# A nanobody against an actinomycete DUF4440 protein

This site on a DUF4440 domain-containing protein from Actinomycetes posed a problem of mixed chemistry. Aromatic and aliphatic side chains lay among glutamines, serines and an arginine, spread over helices, strands and loops. A binder had to cover nonpolar surface without burying polar groups unpaired.

Target sequence: MYTVYMSVLNELLAVEKRLAHGSGDDYAEVLHDDALVIVPGAVLDRAQCIAAMNSSPGWDETAFSDTRLIETVHTATVAYTFTGRRDDATYSATLASTYLRRDGDWRLLVHQQTPR

Starting nanobody (VHH): QLQLVESGGGLVQAGGSLRLSCTASGSSGIMGWFRQGPGKEREFVAYINWNDGSTYYADSVKGRFTISRDNAKNTLYLQMNSLKSEDTAVYYCAAFRGFAGFLSVWGKGTRVTVSS

A model of the two together, with the target as the first chain:
Amino acid sequence: MYTVYMSVLNELLAVEKRLAHGSGDDYAEVLHDDALVIVPGAVLDRAQCIAAMNSSPGWDETAFSDTRLIETVHTATVAYTFTGRRDDATYSATLASTYLRRDGDWRLLVHQQTPR
Amino acid sequence: QLQLVESGGGLVQAGGSLRLSCTASGSSGIMGWFRQGPGKEREFVAYINWNDGSTYYADSVKGRFTISRDNAKNTLYLQMNSLKSEDTAVYYCAAFRGFAGFLSVWGKGTRVTVSS
């Protein structure tokens, strides 16, 4: 019932928050081998994403709101509004992440950011 | 604020060589080269992890193009050998770091024309 839905949503949001603040190692644990990370201007594969995150300057503050979940037997898509601040600059975007379920674990297959 | 300035583009005969430079006001993350040919989408060419120097190439340029860096000068290079007419494009330097597309930075581009 609603408890199962909220459990999956909370689990995937926790992964999303870990990735937003994490390093390349965090992505390496979560990314599917064939993953694509789509940002304005570029599509990064798994290796490129890991390398980019290894040089992350981080965020001073983040917010995750307007969350939505679409779940099938083998996949889940979480979408949300992301807002991040670093120093005196801010970024806001609609983010969507599609995970593939594999042996009880979720693997990130597609991540996409659409700037607001 | 990170800024990227490309140089070294020009007109070159097929089979020739050209070296592009990208001077950065700072360094971080994954840096690389992308290109956009006439009437085409922007496409990946090569990247380098600025910290450990590891590289990755698009299949279309493997063996012909070499990406490298000079940490002392904060400069990224692309050595292009055995140029073909299909390499004609505007070449962009880009830096990707961290989670969000806001942290990606692009140069204004330098034009390469390969004549037959």

All structures and binding effects were computed, not measured. Residues were numbered sequentially along each chain, without an antibody scheme. Each mutant was made from the best design so far, called the reference, and its swaps were carried forward only if it improved on that design. The first reference was the starting nanobody, which could not be placed reliably on the target.

## The binder's loops and neighbouring strands

R97A and A100V, both in the binder's CDR3, had a negative predicted effect. They removed a positive charge and enlarged a small nonpolar side chain. Neither design had a dependable pose, so contacts could not explain the difference.

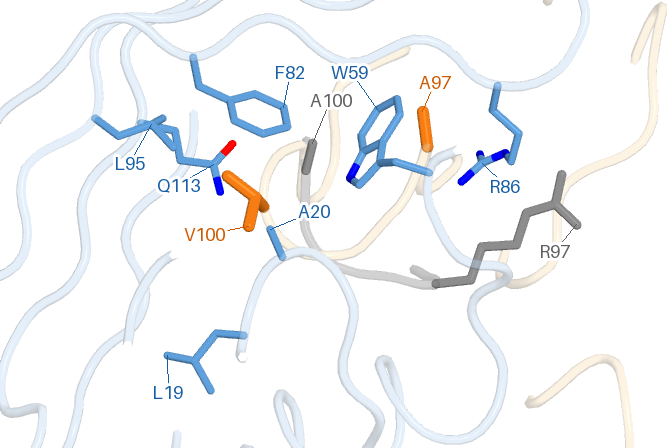
R97A and A100V near target Trp59, Phe82 and Arg86, with old side chains gray, new ones orange and target residues blue. The close-ups each come from a single predicted structure, whose polar contacts are dashed; the text follows the consensus of the predictions, so the two can differ.

Pairing I30L in CDR1 with F99V in CDR3 gave a better predicted binder. A credible pose emerged, with binder Leu30 against the target's Leu44 and its helical residues Gln48, Ala51 and Ala52, and binder Val99 against target Met53. Valine may have fitted where a phenyl ring could not, or leucine may have suited the helix better than isoleucine. Both swaps were kept in the new reference.

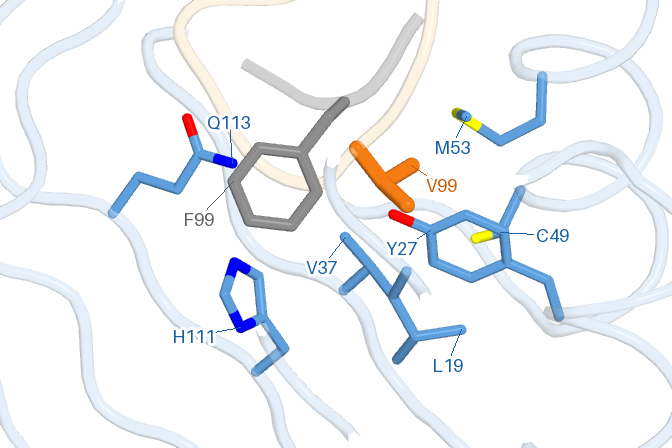
F99V among target Tyr27, Val37, Cys49 and Met53.

The predicted effect of Y47L, at the start of CDR2, with F96I in CDR3 was strongly positive. Binder Tyr47 had rested on target Leu44 and Gln48, which Leu47 only grazed. Binder Phe96 had covered target Val39 and Ala42, whereas Ile96 just reached target Ala52.

Elsewhere, binder Phe34 gained contact with target Gly41 and binder Leu103 with target Pro57, although binder Ser104 lost a hydrogen bond to the backbone of target Pro40. Trimming the two aromatics probably let the rest of the nanobody settle more favorably. This mutant became the reference.

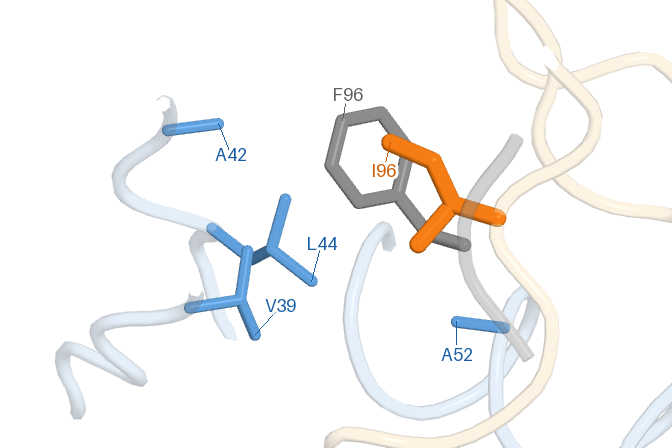
F96I beside target Val39, Ala42, Leu44 and Ala52.

## The target's helix and its Pro57–Trp59 loop

I96F with L103E, both in CDR3, made a far poorer predicted binder. Binder Leu103 had lain on target Pro57 and Trp59, and Glu103 instead formed a salt bridge with target Arg86, while binder Phe96 returned to target Val39 and Ala42. The pose shifted. Binder Leu47, Asn49 and Tyr56 gained packing on the target's helix, but binder Phe34, Val99 and Phe102 lost target Gly41, Val37 and Tyr91, respectively. The new contacts apparently did not repay the lost ones.

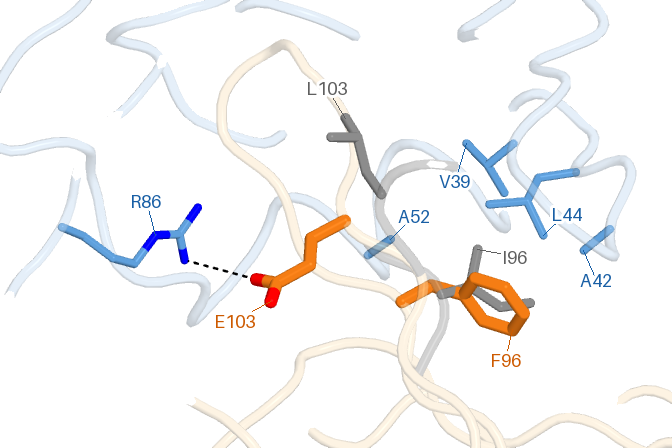
I96F and L103E with target Val39, Ala42 and Arg86, the old binder laid onto the new pose.

For L30W with L47Y, the predicted effect was strongly negative. Binder Leu30 had fitted against target Leu44, Gln48 and Ala52, with binder Leu47 brushing the first two, but the mutant had no reliable pose. Two large rings directed at the same patch may have crowded it.

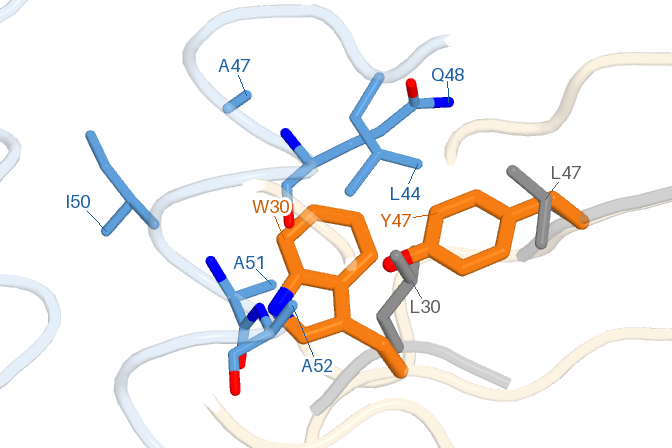
L30W and L47Y near target Leu44, Gln48 and Ala52, with the mutant laid onto the reference pose.

The mutant carrying S28R in CDR1 and I96F was a much poorer predicted binder. Binder Ser28 had hydrogen-bonded to target Ser55, which the long arginine merely skimmed. Binder Phe96 leaned on target Ala42, and binder Phe34 again parted from target Gly41. Either the missing hydrogen bond or the altered packing could have been responsible.

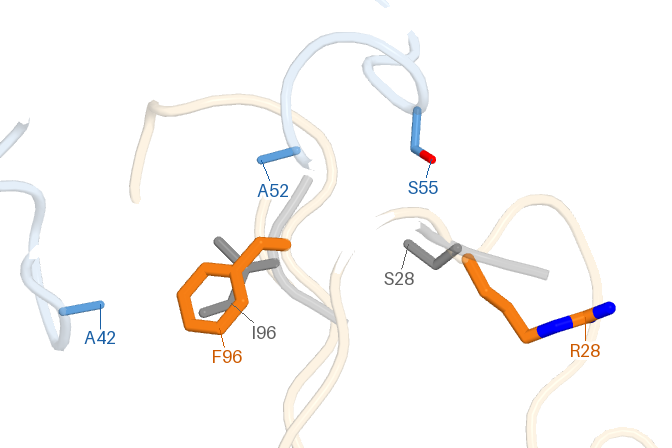
S28R and I96F with target Ala42, Ala52 and Ser55.

L30V and L47I together had a large negative predicted effect. The shorter binder Val30 touched target Ala51 and Ala52 but gave up Leu44 and Gln48, while binder Ile47 made firmer contact with target Gln48. Both new side chains were still aliphatic, which suggested that length and branching mattered on this patch as well as nonpolar character.

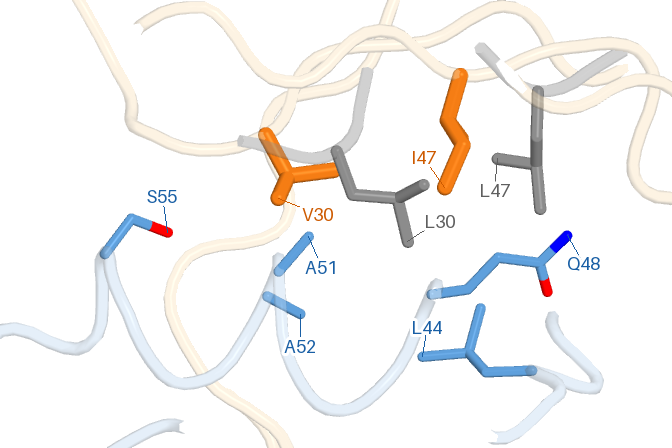
L30V and L47I beside target Leu44, Gln48, Ala51 and Ala52.

The CDR3 swaps A100G and L103T yielded a poorer predicted binder. Binder Ala100 had nestled against target Trp59 and Tyr91, and glycine, lacking the methyl group, made only glancing contact with them and with target Gln113. Binder Thr103 likewise only brushed target Pro57, Trp59 and Arg86. Binder Phe34 also left target Gly41, and binder Arg97 left target Pro57. Thinner coverage of the target's rings was a plausible cause.

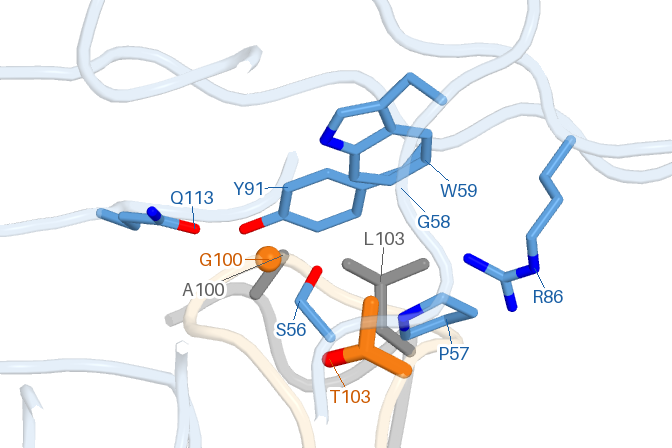
A100G and L103T near target Pro57, Trp59, Arg86 and Tyr91.

L30I with L47Y, restoring two starting residues, had a strongly negative predicted effect. The leucines' contacts around target Leu44 and Gln48 gave way to an uncertain pose. Binder Tyr47 had been compatible with a defined pose earlier, alongside Leu30 and Phe96, so its cost may have depended on its neighbours, or isoleucine's branching may have been at fault.

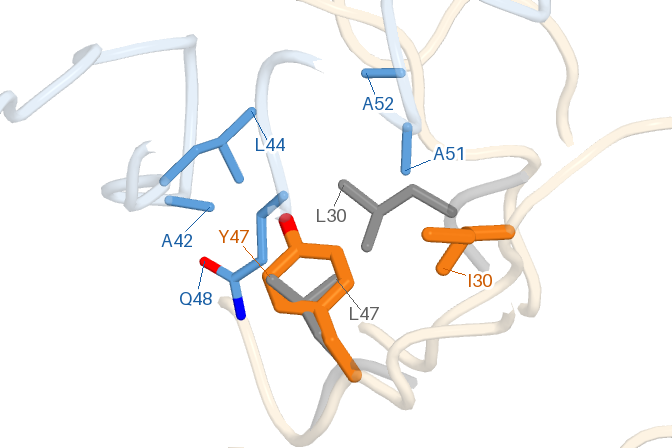
L30I and L47Y near target Leu44, Gln48 and Ala52, with the mutant superposed on the reference pose.

Combining S28A with L103T gave a negative predicted effect. Binder Ala28 had no hydroxyl to offer target Ser55 and scarcely touched it. Binder Thr103 kept target Pro57 but no longer covered Trp59. Both mutants with threonine here had weakened that contact, consistent with its being too short to replace leucine.

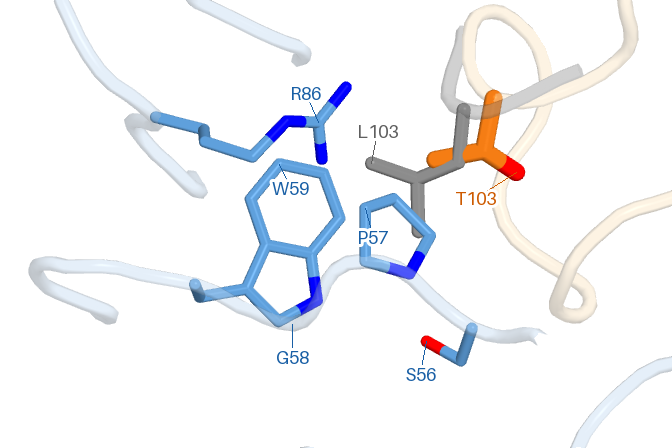
L103T beside target Pro57, Trp59 and Arg86.

## Around the target's Met53, Ser55 and aromatic residues

V99F with L103V produced a far poorer predicted binder. In the reference, binder Val99 sat among target Tyr27, Val37 and Met53, and binder Leu103 spanned target Pro57 and Trp59. The mutant could not be placed with confidence. A ring may have overfilled the first site, while valine may have fallen short at the second.

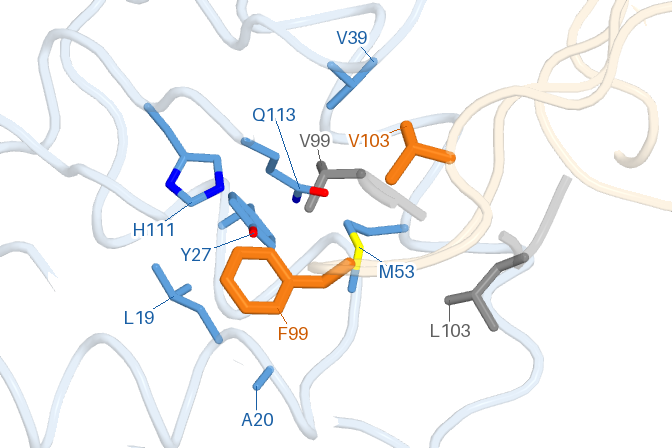
V99F and L103V with target Tyr27, Val39, Met53 and His111.

The predicted effect of L30Y plus F102Y in CDR3 was sharply negative. Binder Phe102 had lain against target Trp59, Ala89, Thr90 and Tyr91, and no trustworthy pose remained after the swaps. An added hydroxyl can be costly to bury, but a ring in place of binder Leu30 against the target's helix was an equally plausible cause.

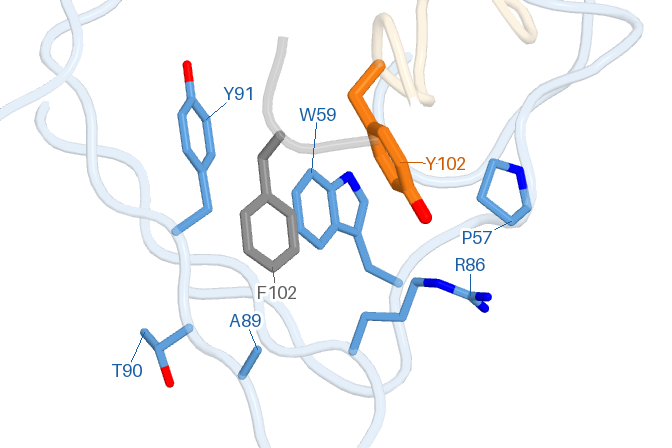
F102Y near target Trp59, Ala89, Thr90 and Tyr91, with the mutant laid onto the reference pose.

With S28Q and L30M, the nanobody was a much poorer predicted binder. Binder Gln28, though polar, did not reproduce serine's hydrogen bond to target Ser55, perhaps because it was too long. Binder Met30 lay along target Gln48, Ala51 and Ala52 but missed Leu44, as valine had. It thus lost the reach from helix to strand that leucine had provided.

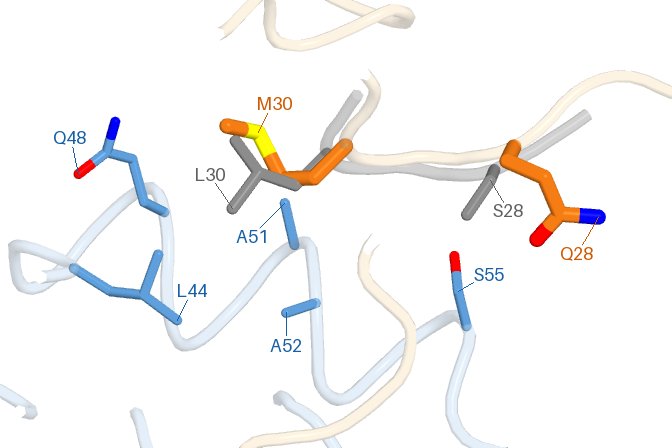
S28Q and L30M with target Leu44, Gln48, Ala52 and Ser55.

L47Y and V99Y had a large negative predicted effect. Binder Val99 had been tucked against target Tyr27, Val37 and Met53, whereas the mutant lacked a convincing pose. That fitted the idea of limited room for a ring, although the shared L47Y swap had accompanied loss of the pose before.

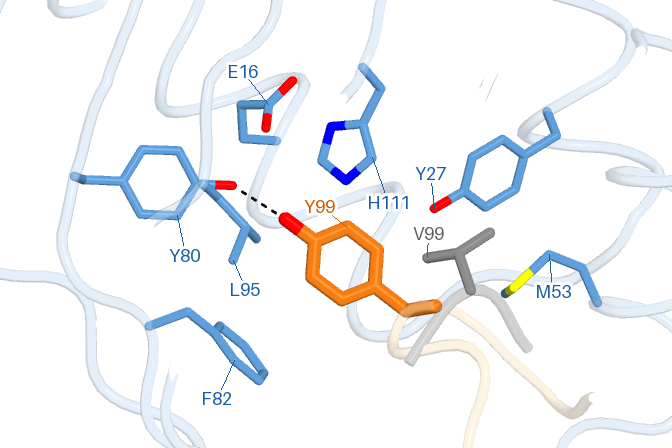
V99Y among target Tyr27, Met53, Tyr80 and Phe82.

The mutant with G29Y in CDR1 and V99L was a far poorer predicted binder. The backbone of binder Gly29 had hydrogen-bonded to target Ser55, and the mutant's placement was too uncertain to show what replaced it. Tyrosine may have disturbed a loop shape that glycine allowed, or leucine may have been too long for valine's niche.

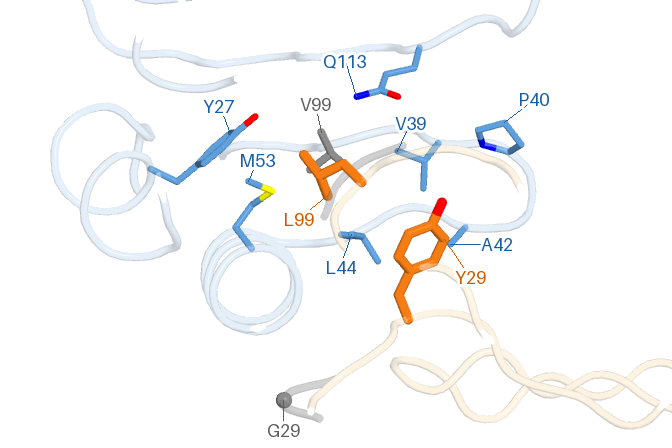
G29Y and V99L with target Tyr27, Val39, Leu44 and Met53.

For I96F with V99I, the predicted effect was negative. Binder Ile99 retained valine's partners, target Tyr27, Val37 and Met53, so that niche seemed able to hold an extra carbon. Binder Phe96 moved onto target Ala42, and the contact between binder Phe34 and target Gly41 disappeared once more. This pointed toward position 96 without clearing the other swap.

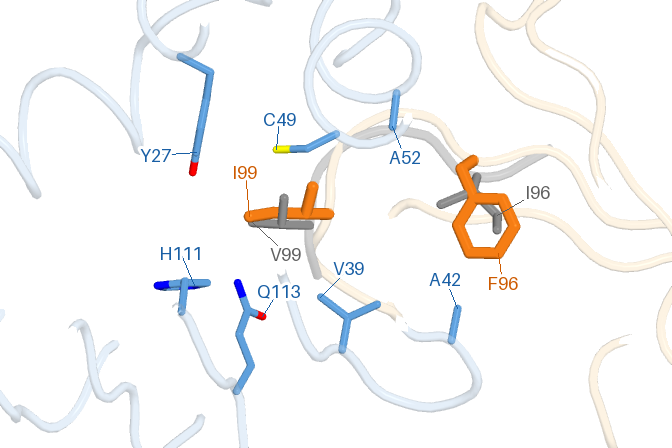
I96F and V99I near target Tyr27, Val39, Ala42 and Ala52.

## The CDR2 edge and CDR3

Y56F, at the end of CDR2, combined with I96N gave a much poorer predicted binder. Binder Tyr56 had only grazed target Gln48, as binder Ile96 had target Ala52, yet the mutant had no dependable pose. Such light contacts did not explain the result. A polar residue at position 96 may have altered the shape of CDR3 itself.

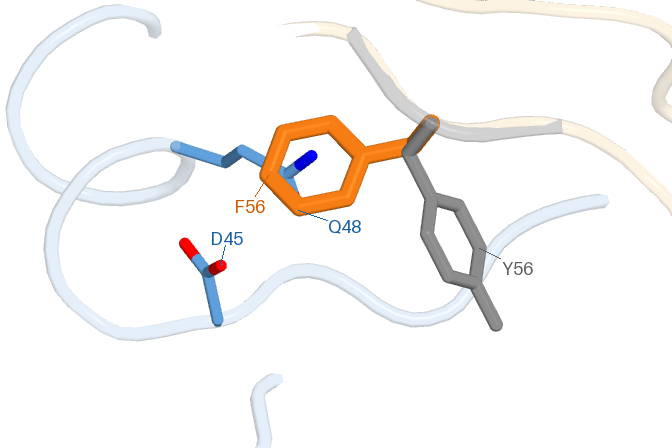
Y56F near target Asp45 and Gln48, with the mutant superposed on the reference pose.

N49L in CDR2 with F102V had a strongly negative predicted effect. Binder Asn49 had hardly reached target Ala47 and Ala51, whereas Leu49 pressed on target Gln48, joined by binder Tyr56. Binder Val102 met target Val39 in place of the patch from Trp59 to Tyr91 that phenylalanine had covered, and binder Leu103 lost target Pro57. Extra contact at the helix again seemed a poor trade for CDR3 packing.

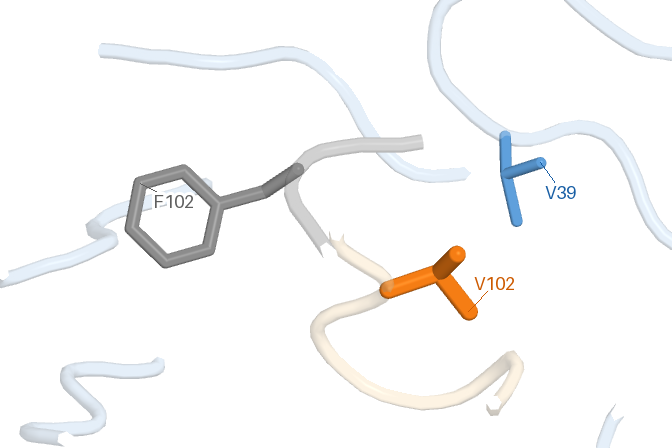
F102V with target Val39, the old binder laid onto the new pose.

## The whole interface

The best design carried I30L, Y47L, F96I and F99V. It was a far better predicted binder than the starting nanobody, and its interface was modelled with confidence.

Final sequence: QLQLVESGGGLVQAGGSLRLSCTASGSSGLMGWFRQGPGKEREFVALINWNDGSTYYADSVKGRFTISRDNAKNTLYLQMNSLKSEDTAVYYCAAIRGVAGFLSVWGKGTRVTVSS

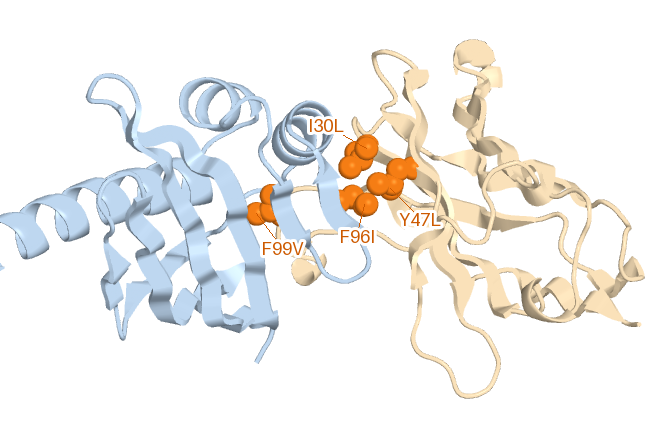
The final complex, with the target pale blue, the binder pale orange and side chains that differ from the start as orange spheres.

Because every mutant carried two swaps, preferences at single positions remained inferences. In CDR3, the predictions favored a compact branched residue, Val99, against target Tyr27, Val37 and Met53. They also favored nonpolar cover for target Trp59, supplied by the binder's small Ala100 and aromatic Phe102, which both reached target Tyr91, and by Leu103, which reached target Pro57. Binder Gly98 made a backbone hydrogen bond with target Ala52. Binder Arg97 lay on target Ser55 and Pro57, though close to the like charge of target Arg86.

In CDR1, the predictions favored the small Ser28 and Gly29 as hydrogen-bond partners for target Ser55, and Leu30 to span target Leu44, Gln48 and Ala52. At binder positions 47 and 96 they favored leucine and isoleucine making only light contact, with binder Phe34 resting on target Gly41 and Ala42.

The choices to avoid, as far as the paired swaps showed, were aromatic rings at binder positions 30, 47, 96 and 99, bulk at 28 and 29, smaller side chains at 100 and 102, and short or charged ones at 103. Close nonpolar fit through CDR3 was predicted to serve this target better than a salt bridge to its Arg86 or added packing from CDR2 gained at that fit's expense.